# Substitutions in a Minibinder Against a Histidine Phosphatase Family Protein

The target is a histidine phosphatase family protein; the chain shown may be one domain of it.

Target sequence: MKTLYLLRHAKSSWKHDVIDHQRPLKQRGLNDAVLVSKHVVEQVKAPQKIISSDAERAMTTALFFKEAFKVKDEDFTTNHNLYDFGGRQVLEIIKNLNDSWKRVMIVGHNHAFTSIANMLGDEYIENLPTCGFVKLQFDEKNWRDVNVGKTKLTVFPRHLKTKEDE

Starting binder sequence: QEPPSFEELREILKELLSVLGEEFVKEMRKIGYDVPDNMTAESVEKMSDDELDYYFDAEDVYFFNKQLEKLKKKKNQ

Modelled complex:
């Protein structure tokens, strides 16, 4: 059994005085990362590995989850191929994950992550929002064999805000 | 892929507001955007770049275009 956690980076700045790869999180994105990470650690088992896009906004978001789950430095890495908006390189990374890793978090970008969540999950997600979290679970024993799994949990910032109002 | 201009975002949002009317805020909040309650095509035209940057993410303009295409197909049926 394999478990994949998908995490889209939190809200970033649209400011155009830096290249896209270096765009930082906005304060709203930092707040969402705290909110979602605190909720998620109570709902799921810690990932054994966190692999992030090397874009500034993705790494910064991923660090909140690394700290919340208490993932050690040696189990937190970056991979430039997760800086992928189409999803082809993301899928390649998933299929080549080490089979000894049962629970892996990857942190990346839309529209790739919305596409991957719909390709590998059994629940339709129209849009994975910034700082959106998805848990996918597969019956397959090897990462290269994963196909359509089960969407076990979704946590979006708006879910944590609107539940308070109800 | 290059991020869209704020001018391009304004045009897309005005078109969405034209199609969705009163449902715009509700539909946007369903997909994760906490937009102002009283948003209209006129108010979008007056929004500063900083205000647009506050509410929207550049990566999601592709998604807004897909929503427009779906809505245009529905109208043509």
């Amino acid at each position: 059994m394999k478990t994949l956690y998908l995490l889209r980076h939190a809200k970033s700045s649209w400011k155009h005085d830096v290249i896209d790869h270096q765009r930082p999180l906005k304060q709203r994105g930092l707040n969402d990362a705290v909110l979602v990470s605190k909720h998620v650690v109570e709902q799921v088992k810690a990932p054994q590995k966190i692999i992030s896009s090397d874009a500034e906004r993705a790494m910064t978001t991923a660090l909140f989850f690394k700290e919340a789950f208490k993932v050690k430095d040696e189990d937190f890495t970056t991979n430039h191929n997760l800086y992928d908006f189409g999803g082809r390189q993301v899928l390649e990374i998933i299929k080549n994950l080490n089979d000894s890793w049962k629970r892996v978090m990857i942190v990346g970008h839309n529209h790739a992550f919305t596409s991957i969540a719909n390709m590998l999950g059994d629940e339709y997600i129209e849009n994975l929002p910034t700082c959106g979290f998805v848990k996918l679970q597969f019956d397959e024993k090897n990462w290269r064999d994963v196909n359509v799994g089960k969407t076990k949990l979704t946590v979006f910032p708006r879910h944590l805000k609107t539940k308070e109002d109800e | 892929q290059e991020p869209p201009s704020f001018e391009e975002l304004r045009e897309i949002l005005k078109e969405l507001l034209s199609v969705l009317g009163e449902e715009f805020v509700k539909e946007m909040r369903k997909i994760g955007y906490d937009v102002p309650d009283n948003m209209t095509a006129e108010s979008v035209e007056k929004m500063s770049d900083d205000e647009l940057d506050y509410y929207f993410d550049a990566e999601d303009v592709y998604f807004f275009n897909k929503q427009l295409e779906k809505l245009k197909k529905k109208k043509n049926q």

All structures and outcomes below were computed from predicted complexes, and none has been measured in a laboratory.

## Step 1: Y55E and F63H

The starting design was the first baseline. Two aromatic residues of the binder were replaced together. Tyr55, in helix 4, made only a light contact with the target's Arg28. Phe63, in helix 5, lay against the target's Glu126 and Asn127.

The pair was predicted to bind more weakly than the baseline, which stayed as it was. The model could not place the variant with confidence, so there were no new contacts to read. One plausible reason is that histidine offers a smaller, more polar surface than phenylalanine, but the two substitutions cannot be separated here.

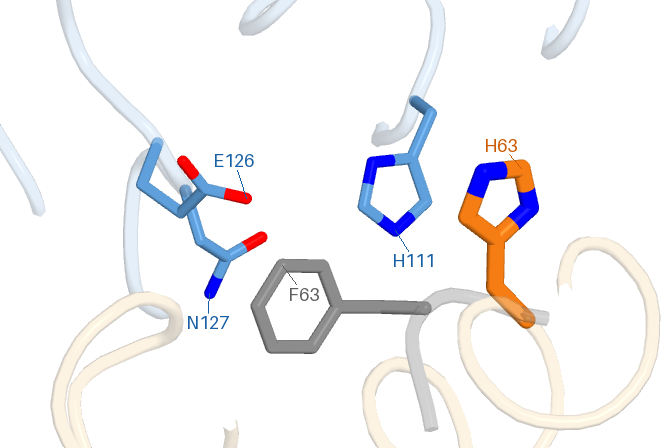
Close-up of F63H with the target's His111, Glu126 and Asn127; the old side chain is gray, the new one orange and the target's residues blue. Only one of the repeated predictions is pictured each time, with dashes for its possible hydrogen bonds; the text goes by what most predictions agree on, which may be fewer bonds.

## Step 2: F6S and F63L

Position 63 was changed again, this time to leucine, alongside a substitution in helix 1. Phe6 rested against the target's Trp14, while Phe63 still covered Glu126 and Asn127.

The modelled interface deteriorated, and the baseline was kept. Again no reliable placement emerged. Both substitutions removed an aromatic ring, which probably reduced the surface available for packing. How much each one contributed is unknown.

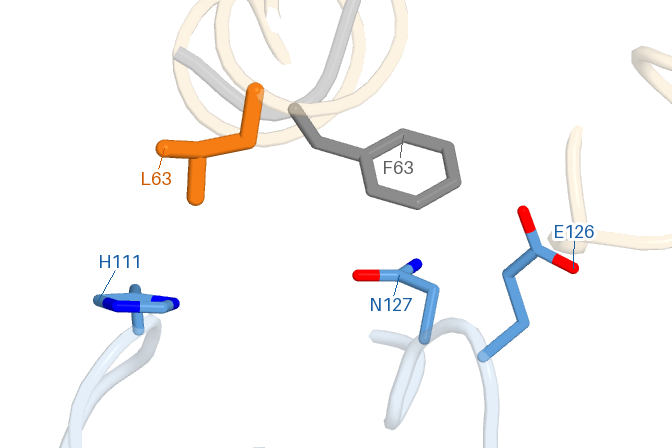
Close-up of F63L, laid onto the earlier design's pose, with the target's His111, Glu126 and Asn127.

## Step 3: E59N and F63Y

Both residues sit in helix 5. Glu59 formed salt bridges with the target's Arg8 and Arg57, hydrogen-bonded to His9, and lay against His9 and Phe85. Phe63 had the same neighbors as before, and tyrosine would keep its ring while adding a hydroxyl group.

This combination was also computed to be unfavorable, and the baseline did not change. The variant had no dependable pose. Asparagine is neutral, so it could not replace the salt bridges of Glu59; that loss is a likely contributor, though the tyrosine may have mattered too.

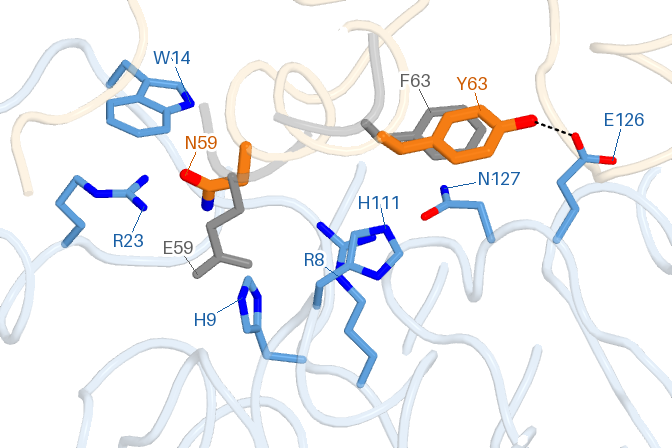
Close-up of E59N and F63Y with target residues including Arg8, His9, Trp14, Glu126 and Asn127.

## Step 4: D50E and A58P

Asp50, in helix 4, formed a salt bridge with the target's Lys15. Ala58, in helix 5, touched Trp14. The first substitution lengthened an acidic side chain by one carbon; the second introduced a proline.

The modelled interface improved, and both substitutions were carried forward into a new baseline. Glu50 kept the salt bridge with Lys15 and also lay against that residue, while Pro58 still touched Trp14. The longer acid may have covered the lysine better, but the step does not show which substitution produced the gain.

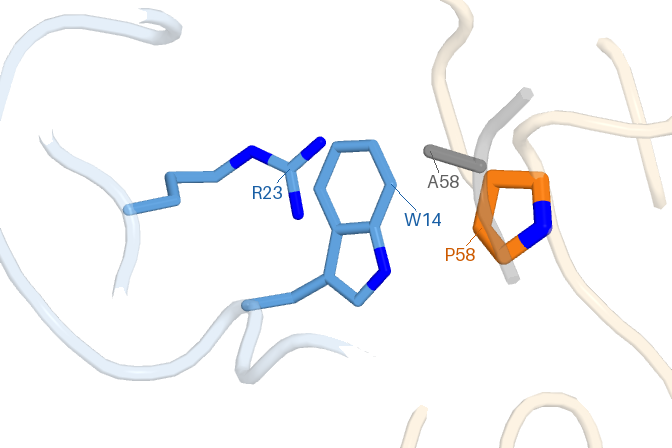
Close-up of A58P with the target's Trp14 and Arg23.

## Step 5: D60M

Asp60, in helix 5, formed a salt bridge with the target's Arg8. Methionine is larger and carries no charge. This was a single substitution, so any effect belonged to this position.

The variant was predicted to bind much more weakly, and the baseline was retained. Its pose could not be modelled with confidence. The likeliest reason is electrostatic: methionine cannot pair with the positive charge of Arg8.

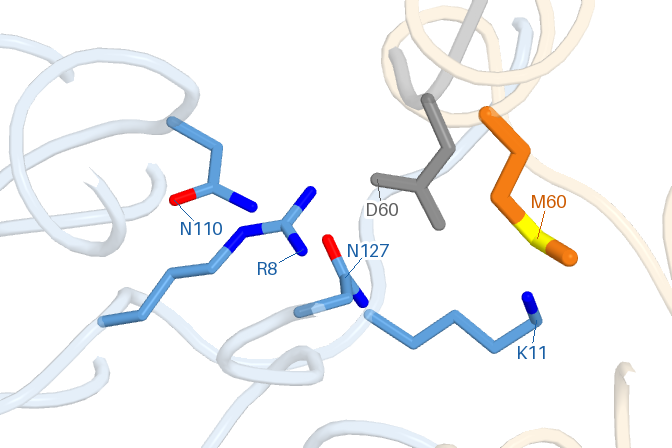
Close-up of D60M with the target's Arg8, Lys11, Asn110 and Asn127.

## Step 6: E2P and I31N

Glu2, in the loop at the start of the chain, had no steady contact with the target. Ile31, in helix 2, lay against the target's Glu126.

The pair was computed to be favorable, and both substitutions joined the baseline. Pro2 still had no steady contact, and Asn31 only grazed Glu126 and Arg158. Elsewhere, the binder's Asp34 came near the target's Glu166, a pairing of like charges that would not be expected to help. A polar asparagine may suit charged neighbors better than isoleucine does, but the contacts do not really explain the gain.

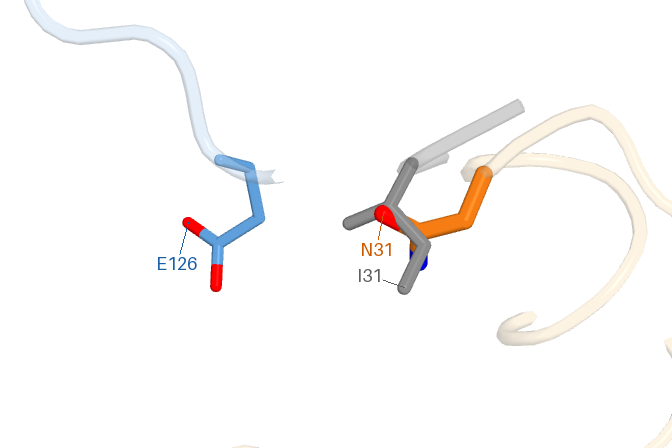
Close-up of I31N with the target's Glu126.

## Step 7: M28L and R29N

Both residues are in helix 2, and neither had a steady contact with the target in the baseline.

The modelled interface deteriorated sharply, and the substitutions were dropped. Leu28 remained without contacts. Asn29, however, gained several with the target's Arg158: a hydrogen bond from its backbone, another from its side chain, and some packing. The binder also shifted on the target, and Glu59 lost its salt bridge with Arg23 and its contact with Trp14. Losing that charge pairing may have outweighed the local gains.

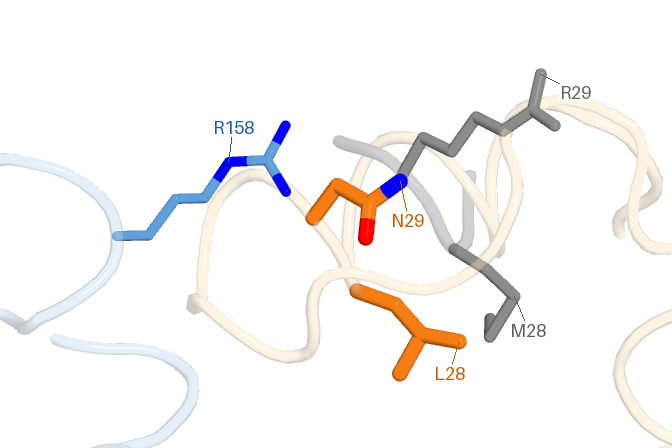
Close-up of R29N and M28L with the target's Arg158.

## Step 8: F6D

Phe6, in helix 1, lay against the target's Trp14. Here it was replaced alone, by a small acidic residue with the target's Lys15 nearby.

The variant was predicted to bind far more weakly, and the baseline stood. Asp6 did form a salt bridge with Lys15. Asp57 exchanged its salt bridge with Lys11 for one with Arg8, and Glu59 no longer touched Trp14. The new charge pair apparently did not make up for the lost aromatic packing.

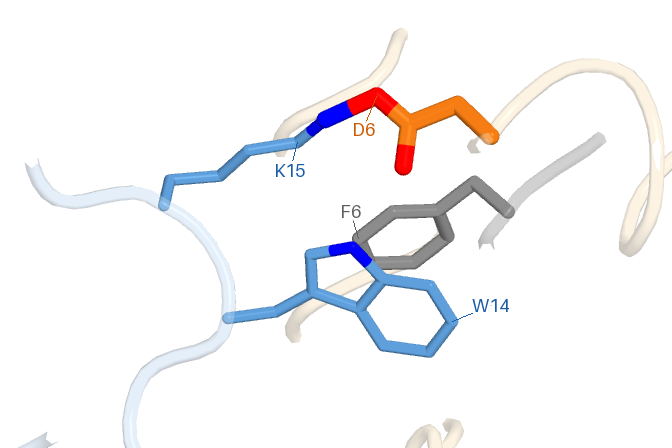
Close-up of F6D with the target's Trp14 and Lys15.

## Step 9: E27F and R29N

R29N returned with a different partner, also in helix 2. Neither Glu27 nor Arg29 had a steady contact with the target beforehand.

The result was again computed to be strongly unfavorable, and the baseline was unchanged. Phe27 lay against the target's Glu126, and the backbone of Asn29 hydrogen-bonded to Arg158. As in the earlier test of R29N, the binder shifted and Glu59 lost its salt bridge with Arg23, which may be the main cost. Both tests paired R29N with another substitution, so its own effect remains unproven.

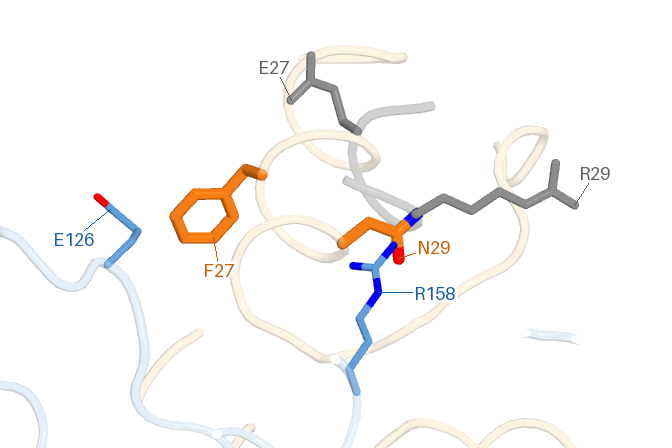
Close-up of R29N and E27F with the target's Glu126 and Arg158.

## Step 10: D57E

Asp57, in the loop just before helix 5, formed a salt bridge with the target's Lys11. The substitution kept the negative charge and added one carbon to the side chain.

The modelled interface improved, and Glu57 entered the baseline. It formed salt bridges with Lys11 and Arg23, hydrogen-bonded to both the side chain and the backbone of Ser12, and lay against His9, Lys11, Ser12 and Thr130. The binder shifted as well: Pro3 and Pro4 now met Phe85, and Glu50 met Trp14, while Pro58 and Glu59 left Trp14. The extra length probably let the acid reach more partners.

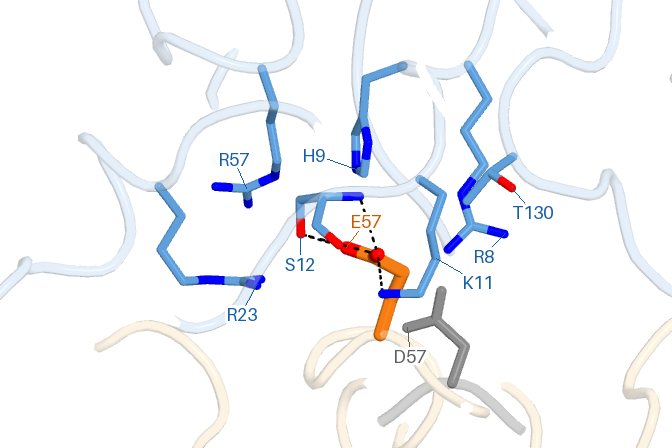
Close-up of D57E with target residues including His9, Lys11, Ser12, Arg23 and Thr130.

## Step 11: F6M and E57L

In the new baseline, Phe6 made only slight contact with the target's Trp14 and Arg23. Glu57 held the network just described around Lys11, Ser12 and Arg23. Both were replaced by uncharged, flexible hydrophobic residues.

The pair was predicted to bind much more weakly, and the baseline stayed in place. No trustworthy pose was obtained. Leucine cannot form the salt bridges that Glu57 made, which is a likely reason, although F6M may have added to the loss.

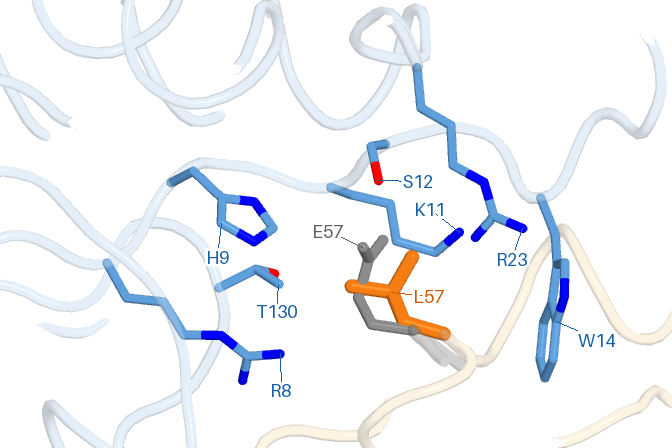
Close-up of E57L with target residues including Lys11, Ser12, Trp14, Arg23 and Thr130.

## Step 12: P58Q

Pro58, at the start of helix 5, lay against the target's Arg23. Glutamine, tested alone, offered a longer and polar side chain.

The modelled interface deteriorated badly, and proline was retained. Gln58 hydrogen-bonded to Arg23, Glu59 gained a hydrogen bond to His109, and Asp60 gained one to Asn110. Against that, Pro4 lost Phe85, Asp53 lost its packing against Ser13, and the backbone of Tyr54 lost its hydrogen bond to Arg28. Proline is more rigid than glutamine, which might have helped hold this region in place, but the contacts alone do not settle the matter.

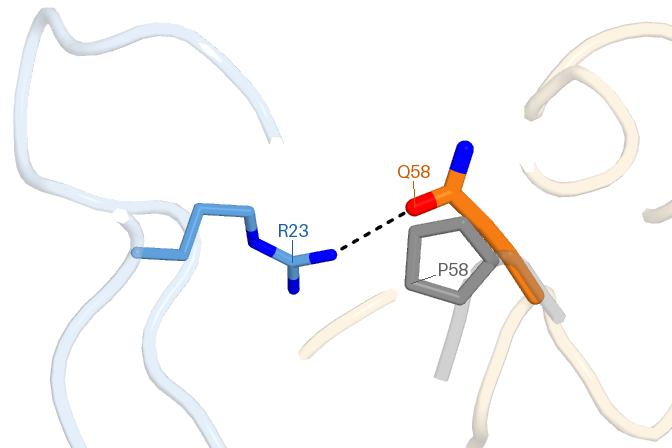
Close-up of P58Q with the target's Arg23.

## Step 13: N31S and E57K

Asn31, in helix 2, lightly touched the target's Glu126, Asn127 and Arg158. Glu57 was the loop residue bound to Lys11, Ser12 and Arg23, and lysine would reverse its charge.

The combination was computed to be strongly unfavorable, and the baseline was kept. The model gave no confident placement. Lysine would be expected to repel Lys11 and Arg23, a probable cause, though N31S was not tested separately.

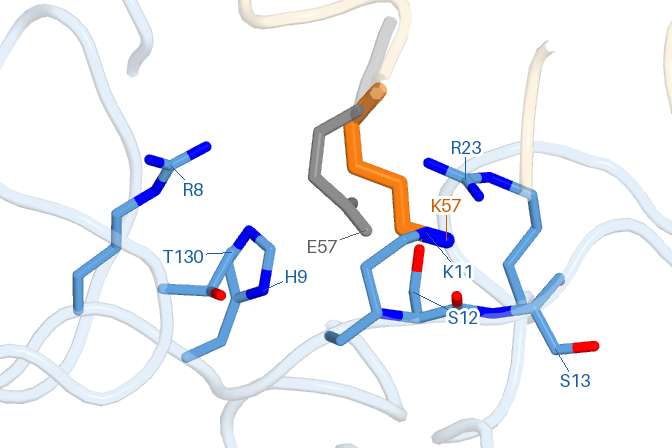
Close-up of E57K, laid onto the earlier design's pose, with target residues including Lys11, Ser12, Ser13 and Arg23.

## Step 14: Q1F and E57Y

Gln1, at the very start of the chain, brushed the target's Asp84 and Phe85. Glu57 was replaced once more, now by a large aromatic residue.

The variant was predicted to bind far more weakly, so neither substitution was carried forward. Its pose was too uncertain to interpret. Tyrosine can form hydrogen bonds but normally carries no charge, so it probably could not replace the salt bridges to Lys11 and Arg23. Q1F may also have played a part.

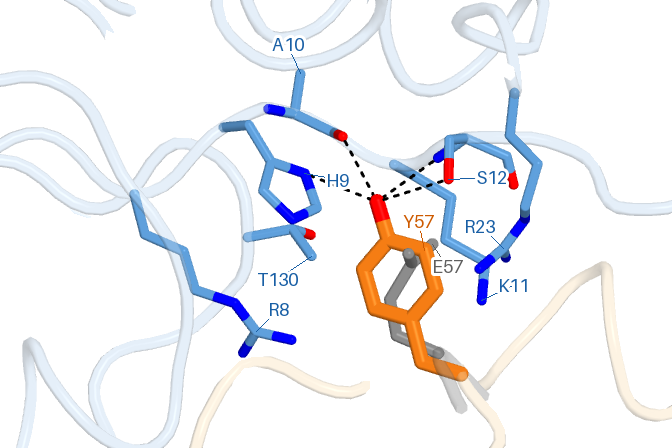
Close-up of E57Y with target residues including His9, Lys11, Ser12, Arg23 and Thr130.

## Step 15: D60S

Asp60, in helix 5, was still in its salt bridge with the target's Arg8. Serine is small and polar but neutral, and it was the only substitution.

The modelled interface again deteriorated by a wide margin, leaving the baseline intact. No confident pose was available for comparison. As with methionine at this position, the missing negative charge opposite Arg8 is the simplest explanation.

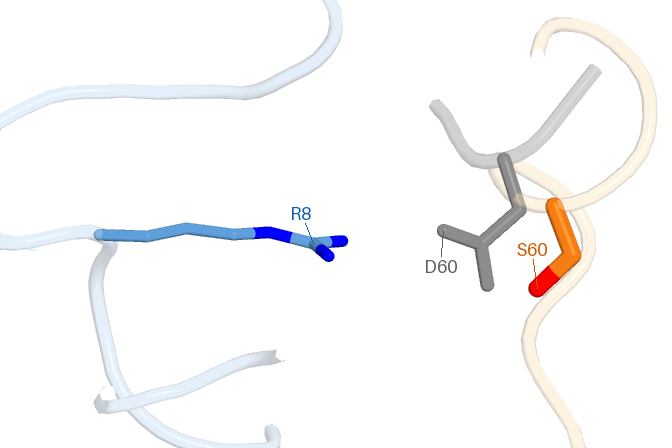
Close-up of D60S with the target's Arg8.

## Step 16: Y54F and E57Q

Tyr54, in helix 4, hydrogen-bonded to the target's Arg28 through its backbone rather than its side chain. At position 57, glutamine is close to glutamate in size but has no charge.

The pair was computed to be strongly unfavorable, and the baseline remained. The variant could not be placed reliably. Since glutamine nearly matches glutamate in shape, the lost charge is the likelier problem at position 57, with some doubt left by Y54F.

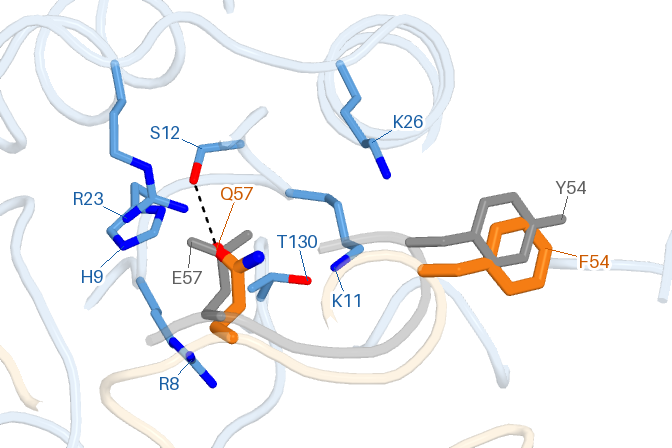
Close-up of E57Q and Y54F with target residues including Lys11, Ser12, Arg23 and Lys26.

## Step 17: Y33Q and Y62I

Tyr33, in a loop, hydrogen-bonded to the target's Asn127. Tyr62, in helix 5, lay against Phe85 and His111. Both substitutions removed an aromatic ring.

The variant was predicted to bind much more weakly, and both tyrosines stayed in the baseline. Gln33 only skimmed Asn127 and Arg158, and Ile62 had no steady contact. The binder shifted, costing Pro3 its contacts with Asp20 and Phe85, and Pro4 its contact with Phe85. The loss of aromatic surface probably contributed, but the shares of the two substitutions are unknown.

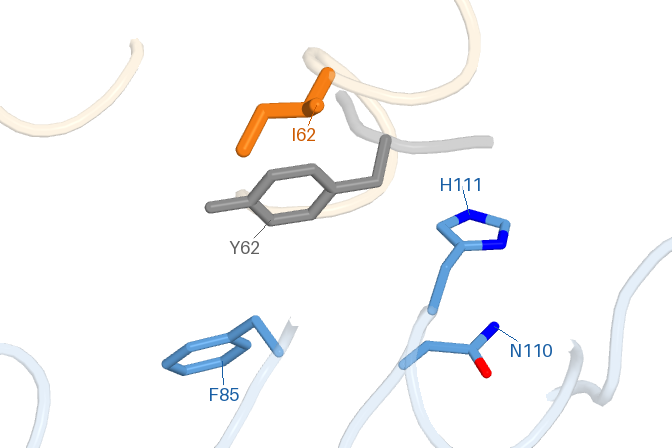
Close-up of Y62I with the target's Phe85, Asn110 and His111.

## Step 18: G32R and E50D

Gly32, in a loop, lightly touched the target's Arg158. Glu50, in helix 4, lay against Trp14. One substitution added a long, positively charged side chain; the other returned position 50 to its original aspartate.

The modelled interface deteriorated greatly, and the baseline held. Arg32 lay against Pro129, Phe156 and His159 and hydrogen-bonded to His159, but Asp50 had no steady contact. The binder shifted, Pro3 and Pro4 lost Phe85, and Arg29 came close to the target's Arg158. That like-charge approach may have been costly, though the step cannot isolate it.

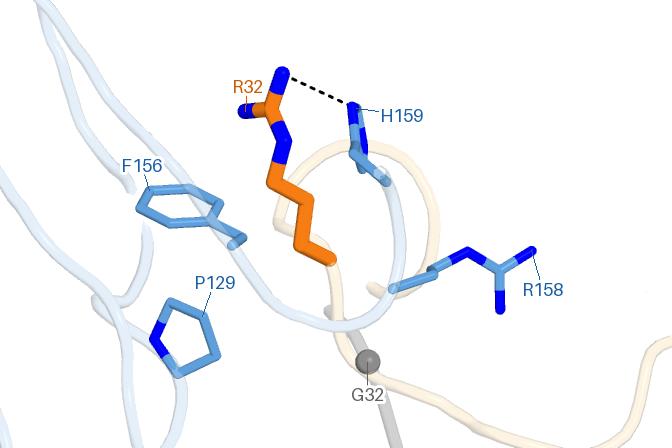
Close-up of G32R with the target's Pro129, Phe156, Arg158 and His159.

## The best design

The best design was the baseline set by D57E. It carried E2P, I31N, D50E, D57E and A58P, and it was predicted to bind far more tightly than the starting design.

Final binder sequence: QPPPSFEELREILKELLSVLGEEFVKEMRKNGYDVPDNMTAESVEKMSDEELDYYFEPEDVYFFNKQLEKLKKKKNQ

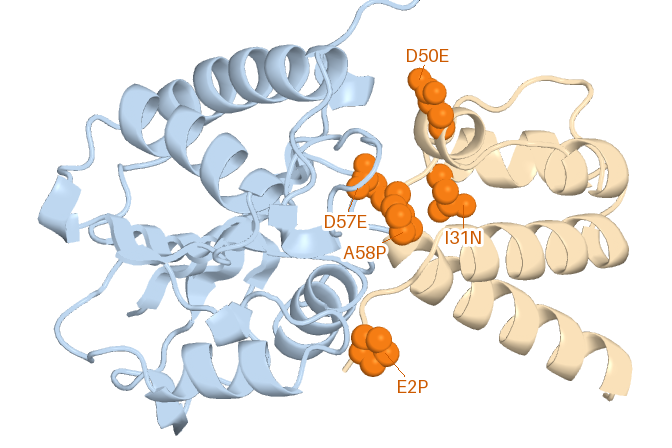
The whole final complex, with the target pale blue, the binder pale orange, and the side chains that differ from the start shown as orange spheres.

## What this target wants from a binder

The predictions favor a row of acidic side chains facing the target's basic patch of Arg8, Lys11, Arg23, Lys26 and Arg57. In the best design, Asp53, Glu57, Glu59 and Asp60 carried this part of the interface.

Position 57 favored a negative charge with the reach of glutamate. Glutamate surpassed aspartate in a single substitution, while leucine, lysine, tyrosine and glutamine all fared far worse, each alongside another substitution. Position 60 favored aspartate: methionine and serine, each tested alone, were both strongly unfavorable. Glu59 also appears worth keeping, but its one replacement came with a change at position 63.

Aromatic residues seem to suit the neighboring surfaces. Phe63 met His111, Glu126 and Asn127, and histidine, leucine and tyrosine all did worse there, always in pairs. Tyr62 covered Phe85 and His111, with similar doubt about its individual share. Phe6 was clearly preferred to aspartate; the evidence against serine and methionine is less direct.

Proline at position 58 was favored over glutamine, while its advantage over alanine was seen only together with D50E. Near Glu126, Gln67 and Lys70 supplied a hydrogen bond and a salt bridge, but neither was varied.

The main things to avoid are neutral or positive side chains facing the basic patch, and local contacts bought by shifting the whole binder. The tests of R29N and G32R, all made in pairs, gained contacts near the target's Arg158 yet were predicted to bind much more weakly. A new contact is best judged by what the rest of the interface keeps.